Substitutions in a minibinder against ferredoxin-type protein NapF

The target was NapF from Gammaproteobacteria, possibly a single domain of it: MTRAQLLRGGWGSSKKSIIRPPWSKNEVLFIDLCSRCGACIETCPENIIILGSGKFPVVDFQKGECNFCHQCAEVCQYHAFDVKQQPWHIKIDIKDNCLSKIGVVCQSCSDVCQQNVINFSLQMGGVPSIDLNTDVCTGCGACVEVCPKNSISMKV

The starting design was a 91-residue minibinder: GWRVIGSEFKRVAKHFPPIFEFTLERESDGRRLRANSFAIEEDGRPYLRVYFQYRGRYHLADVPAPRLDFDESDIAAIARIVRDAVNLLLQ

In silico complex, binder last:
Amino acid sequence: MTRAQLLRGGWGSSKKSIIRPPWSKNEVLFIDLCSRCGACIETCPENIIILGSGKFPVVDFQKGECNFCHQCAEVCQYHAFDVKQQPWHIKIDIKDNCLSKIGVVCQSCSDVCQQNVINFSLQMGGVPSIDLNTDVCTGCGACVEVCPKNSISMKV
Amino acid sequence: GWRVIGSEFKRVAKHFPPIFEFTLERESDGRRLRANSFAIEEDGRPYLRVYFQYRGRYHLADVPAPRLDFDESDIAAIARIVRDAVNLLLQ
Repeated sequence: MTRAQLLRGGWGSSKKSIIRPPWSKNEVLFIDLCSRCGACIETCPENIIILGSGKFPVVDFQKGECNFCHQCAEVCQYHAFDVKQQPWHIKIDIKDNCLSKIGVVCQSCSDVCQQNVINFSLQMGGVPSIDLNTDVCTGCGACVEVCPKNSISMKV
Repeated sequence: GWRVIGSEFKRVAKHFPPIFEFTLERESDGRRLRANSFAIEEDGRPYLRVYFQYRGRYHLADVPAPRLDFDESDIAAIARIVRDAVNLLLQ
């Protein structure tokens, strides 16, 4: 996340997503309500919530995965979270530098996905294809850290 | 139906109620999910909050409870409540 993302009308580059902790209210409400106290950062047992631009919390899936423990939402005294809604709508995205997309054998992301989102199949001509069943993706981010080329991101 | 095949009691933070985590397996096809529960108070009344995700969808139920001070010895009783909530929400 960069300062440019914040300065362009509260959101920087259109190619980068700011991922708030799970169950965050919409961005306008979250920014209005969040006191930047850091309680959600301190309580996250997976340590994936870090200080972002403007000292607002963001999720960094390079540090680990979300286990959906509720703690970030429940510790918040400023009502920036709504646990009755979906935790988020982020879904897996696999970039073109993926080893499997360039013909190198790799299934690390599929191996860690407990929801069977990521499937590899051979095509005519021997080039593998990646089928994403994004409808069942929880957005946990477990696949991000295990990718040797950092080809995986979570998108809104 | 769904049945509990694993359970775990967690004291994750001093100021947060203990979390009861369960692994459930659907008997028909062996699919699994993880469900969590902890005690909450809403409008002065105790509940067990049960929540999980299954196939990309989030589910939450607040089940009336007799008290707030559950501990590890309660895990079997809470497992039954969680199982029933999961089966109700996913039927």

The site consisted mostly of target loops, including Asn67 to His70 and Val83 to Pro87, with helical residues such as Gln71, Glu74 and Val136 alongside. The binder met it with several strands and loops. All structures and outcomes here came from computation, and real binding may differ. Each variant was compared with the reference, the best design up to that point.

1. Y58W replaced a tyrosine on the binder's fifth strand that lay against target Trp23, Gln85, Gln86 and Pro87 and hydrogen-bonded to His70 and the Val83 backbone. Predicted binding was far weaker than for the reference, which was retained. The variant could not be placed on the target with confidence. Tryptophan is bulkier and lacks the hydroxyl, so it probably could not reproduce tyrosine's fit.

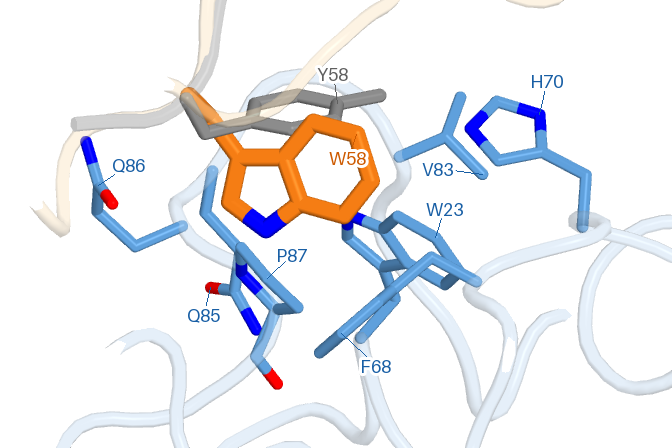
Y58W laid onto the earlier design's pose near target Trp23, His70, Val83 and Pro87, with the old side chain gray, the new one orange and target residues blue. Dashes in these pictures mark polar contacts in a single prediction; the description keeps to bonds found in a majority of the models.

2. R11K+F38R changed a binder loop arginine with no lasting target contact and a third-strand phenylalanine that rested on target His70 and Glu74. The pair appeared to improve predicted binding and entered the reference. Lys11 stayed uninvolved, while Arg38 formed a salt bridge with Glu74 and a hydrogen bond to the Cys69 backbone. Elsewhere, binder Glu42 paired with target Lys84, and binder Tyr51 lost its bond to the Phe68 backbone. A positive charge beside Glu74 plausibly helped, although neither substitution was tested alone.

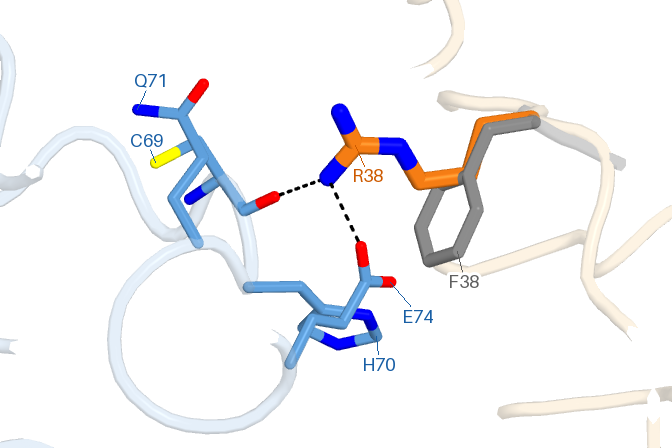
F38R with target Cys69, His70, Gln71 and Glu74.

3. Y51M altered a fourth-strand tyrosine that packed against target His70 and hydrogen-bonded to the Cys69 backbone. Modelled binding moved downward, and the reference stood. Met51 still touched His70 but had no hydroxyl to offer Cys69, and binder Tyr58 also lost its bond to His70. Nonpolar contact alone seemed insufficient here.

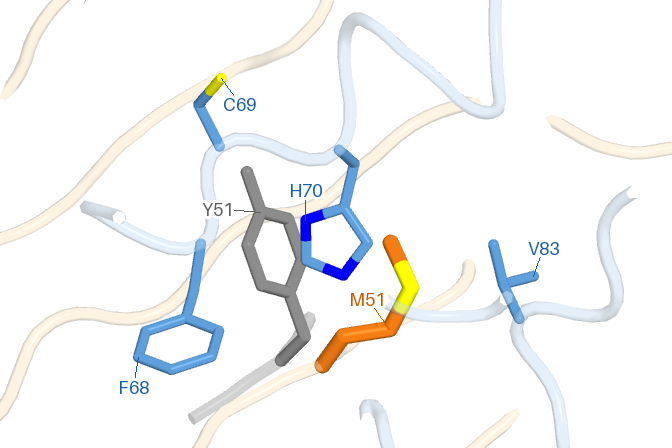
Y51M with target Phe68, Cys69, His70 and Val83.

4. G56S added a side chain to a binder loop glycine that, in this reference, only grazed target Gln86 and Asp135 to Thr138. The prediction was looser binding, so glycine stayed. Ser56 hydrogen-bonded to the Asp135 backbone, while the salt bridge from binder Glu42 to target Lys84 disappeared. Glycine allows backbone shapes that are awkward for other residues, which may have mattered more than the added bonding.

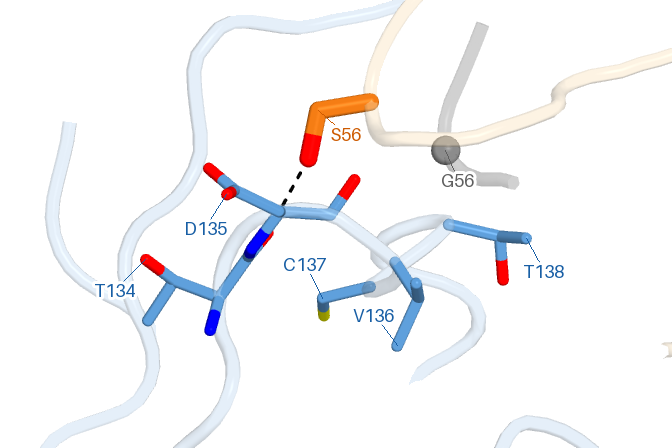
G56S beside target Thr134 to Thr138.

5. I40V shortened a third-strand isoleucine that just brushed target Glu74. Predicted binding was stronger than for the reference, and the variant took its place. Val40 made no consistent target contact, but binder Arg38 now packed against and hydrogen-bonded to His70, and binder Tyr58 packed against Val83. Any benefit was probably indirect, perhaps from giving neighboring side chains room to settle.

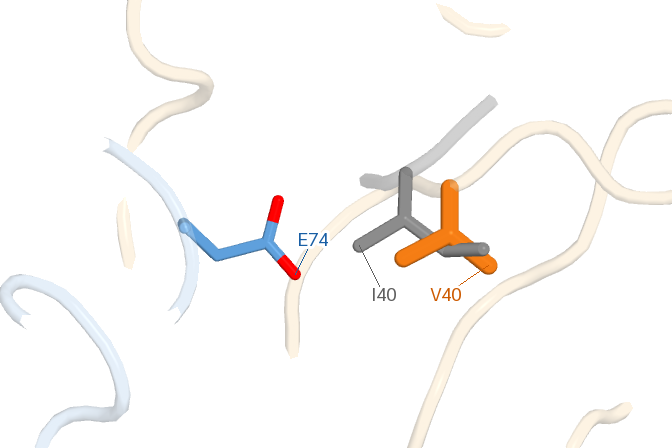
I40V near target Glu74.

6. Q53V replaced a fourth-strand glutamine lying against target Phe68 and Thr138. It appeared to strengthen modelled binding and was carried forward. Val53 kept both partners, and the backbone of binder Arg55 gained a hydrogen bond to target Gln115, although Arg38 let go of His70 and the Tyr58 backbone lost a bond to Gln86. Valine is compact, nonpolar and well suited to strands, so it likely matched the aromatic ring of Phe68 better than a flexible amide did.

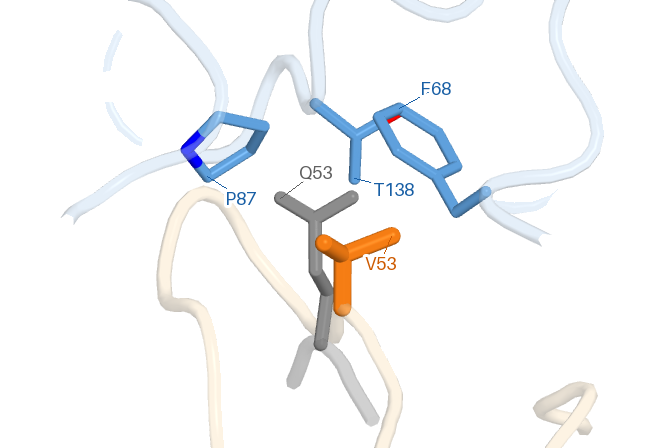
Q53V with target Phe68, Pro87 and Thr138.

7. Y58W was tried in the updated reference, where the tyrosine touched target Trp23, Val83 and Gln85 to Pro87 and bonded to His70 and the Val83 backbone. Computed binding moved sharply downward, and tyrosine was kept. The binder shifted on the target, leaving Trp58 against Phe68 and Pro87 with a backbone bond to Gln86, but without tyrosine's bonds to His70 and Val83. Salt bridges gained at target Glu74 and Lys84 did not compensate. As in variant 1, the larger ring seemed a poor fit.

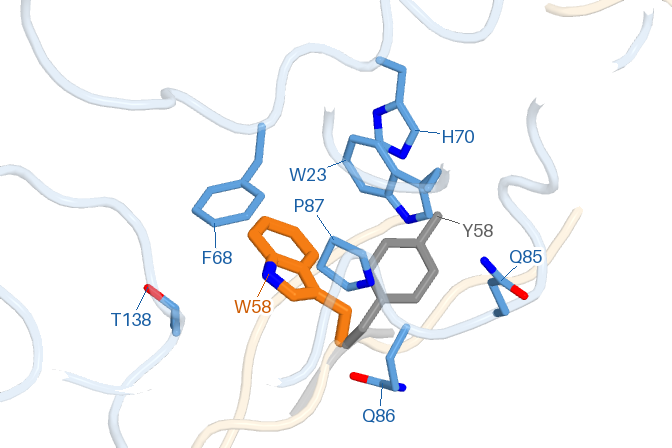
Y58W with target Trp23, Phe68, His70, Gln86 and Pro87.

8. V53F enlarged the binder valine that sat against target Phe68 and Thr138. Looser binding was predicted, and the reference was unchanged. Phe53 reached Pro87 as well, but farther away binder Val12 and Ile19 left target Gln71, and binder Phe16 moved from Val75 to Gln71. The ring may have wedged the binder into a less favorable seating, a reminder that a local gain can disturb distant contacts.

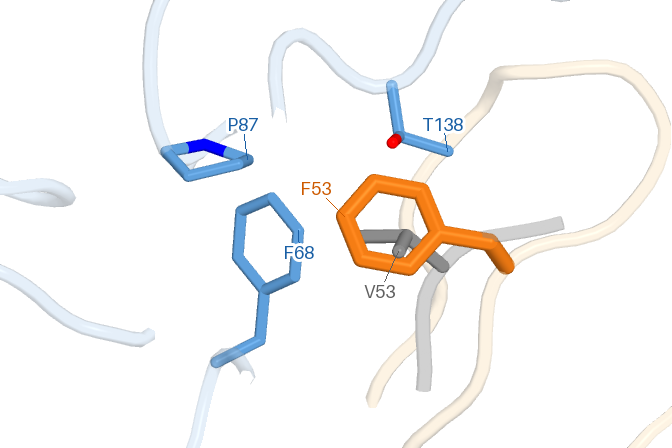
V53F with target Phe68, Pro87 and Thr138.

9. Y51M was applied to the current reference, whose tyrosine packed against target Cys69 and His70 and bonded to the Cys69 backbone. Predicted binding fell far below the reference, so the variant was dropped. Met51 preserved the packing without the hydrogen bond, and binder Tyr58 lost its hold on Val83 and Gln85. New salt bridges to target Glu46 and Glu65 did not rescue it. Both methionine variants disturbed Tyr58, suggesting that Tyr51 helped position it.

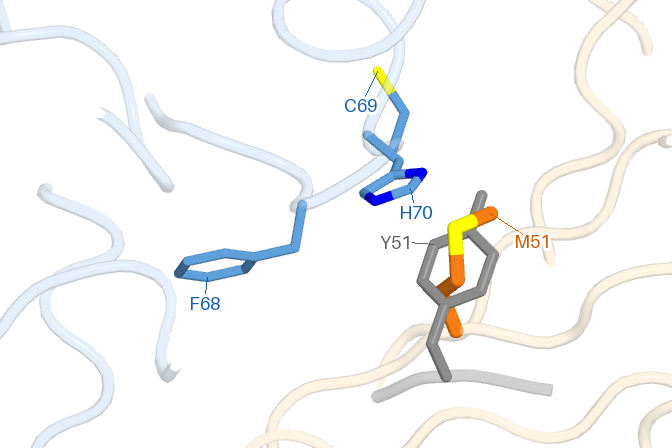
Y51M with target Phe68, Cys69 and His70.

10. K10L+Y54F changed a first-strand lysine and a fourth-strand tyrosine that made only glancing contact with target Asn67 and Gln115, respectively. The pair appeared to impair modelled binding severely and was not kept. Leu10 had no stable target contact, Phe54 still skimmed Gln115, and binder Asn36 lost its bond to the Phe68 backbone. These small changes did not explain so large a drop, and neither substitution could be singled out.

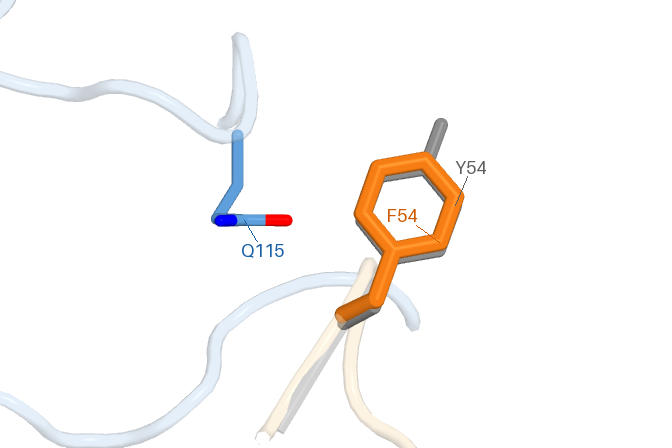
Y54F near target Gln115.

11. L60V shortened a fifth-strand leucine that lightly touched target His70 and Val83. Per the model, binding moved downward, so leucine remained. Val60 no longer reached the target reliably, though the backbone of binder Tyr58 gained a bond to Gln86. Leucine may have filled space beside Tyr58, but the contacts gave little evidence for a cause.

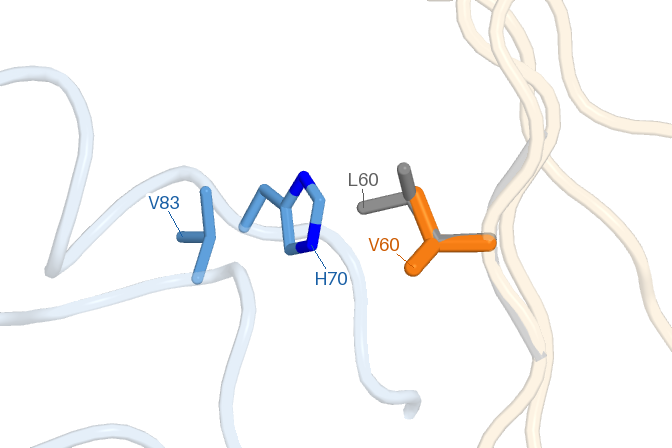
L60V near target His70 and Val83.

12. V53F+A77E changed the binder valine against target Phe68 and Thr138, along with a helix alanine that had no regular target contact. Looser binding was expected from the model, and the reference held. Glu77 made no regular contact either. Phe53 again added Pro87, with the same rearrangement around Gln71 and Val75 as in variant 8. Since V53F alone had done this, it probably accounted for the decline.

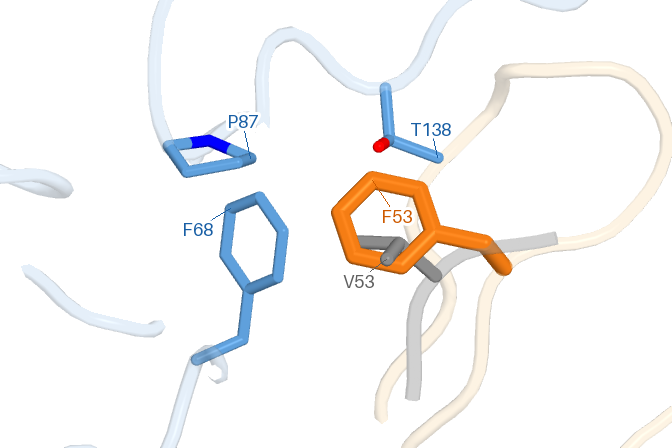
V53F with target Phe68, Pro87 and Thr138.

13. G56S was tested where the binder glycine now shared a backbone-to-backbone hydrogen bond with target Val136. Predicted binding was much weaker than for the reference, which stayed in place. Ser56 packed against Val136 and bonded to the Asp135 backbone, but the Val136 bond vanished, as did the one from binder Arg55 to target Gln115. In both serine variants, the side chain probably kept this loop from its preferred fit.

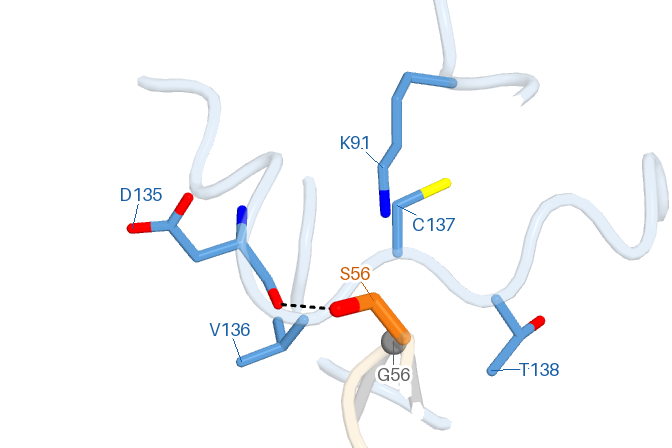
G56S with target Lys91 and Asp135 to Thr138.

14. F16E put a negative charge in place of a binder loop phenylalanine resting on target Val75. It appeared to leave predicted binding about the same, and the reference was not replaced. Glu16 had no persistent target contact. The Val75 contact therefore seemed dispensable, and its loss was unlikely to explain the V53F results.

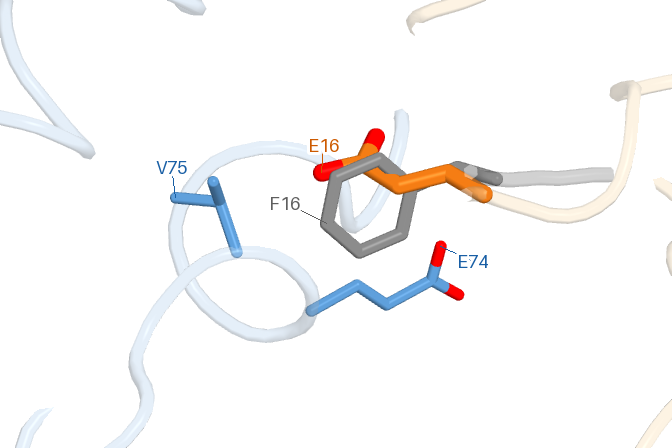
F16E near target Glu74 and Val75.

15. V53F+R55P changed the binder valine touching target Phe68 and Thr138, plus a loop arginine that packed against Val136 and bonded through its backbone to Gln115. Modelled binding moved downward, and neither substitution was adopted. Pro55 kept the Val136 contact but lost the Gln115 bond, consistent with proline's lack of a backbone NH. Phe53 again reached Pro87 while binder Val12 and Ile19 left Gln71. Because V53F was unfavorable alone, proline's own effect remained unclear.

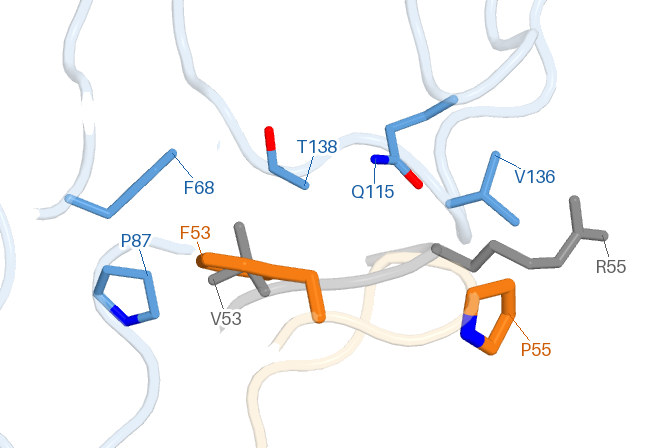
V53F+R55P with target Phe68, Pro87, Gln115, Val136 and Thr138.

The best design overall was variant 6, carrying R11K+F38R+I40V+Q53V, with a confidently modelled interface and far better predicted binding than the start: GWRVIGSEFKKVAKHFPPIFEFTLERESDGRRLRANSRAVEEDGRPYLRVYFVYRGRYHLADVPAPRLDFDESDIAAIARIVRDAVNLLLQ

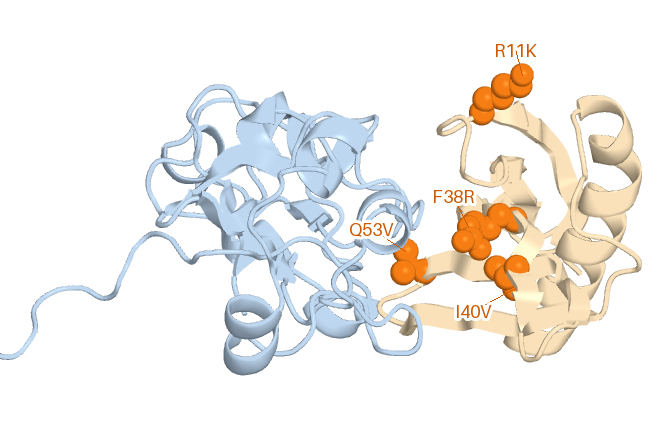
The final complex, with the target pale blue, the binder pale orange and side chains that differ from the start as orange spheres.

The predictions favored a binder anchored by tyrosines that combined ring packing with hydrogen bonds: Tyr51 at target Cys69 and His70, and Tyr58 among target Trp23, His70, Val83 and Gln85 to Pro87. They also favored a compact nonpolar residue at binder position 53 against target Phe68 and Thr138, and glycine at 56 so that the loop backbone could meet target Val136. Arginine at 38 complemented target Glu74, though its benefit was seen only alongside R11K. At the margins, valine was preferred at binder position 40 and leucine at 60, while 16 tolerated glutamate.

The changes to avoid, by these predictions, were extra bulk at binder positions 53, 56 and 58, methionine at 51, and the K10L+Y54F pair. New salt bridges or wider packing did not make up for disturbing the tyrosines or the seating of the binder's sheet.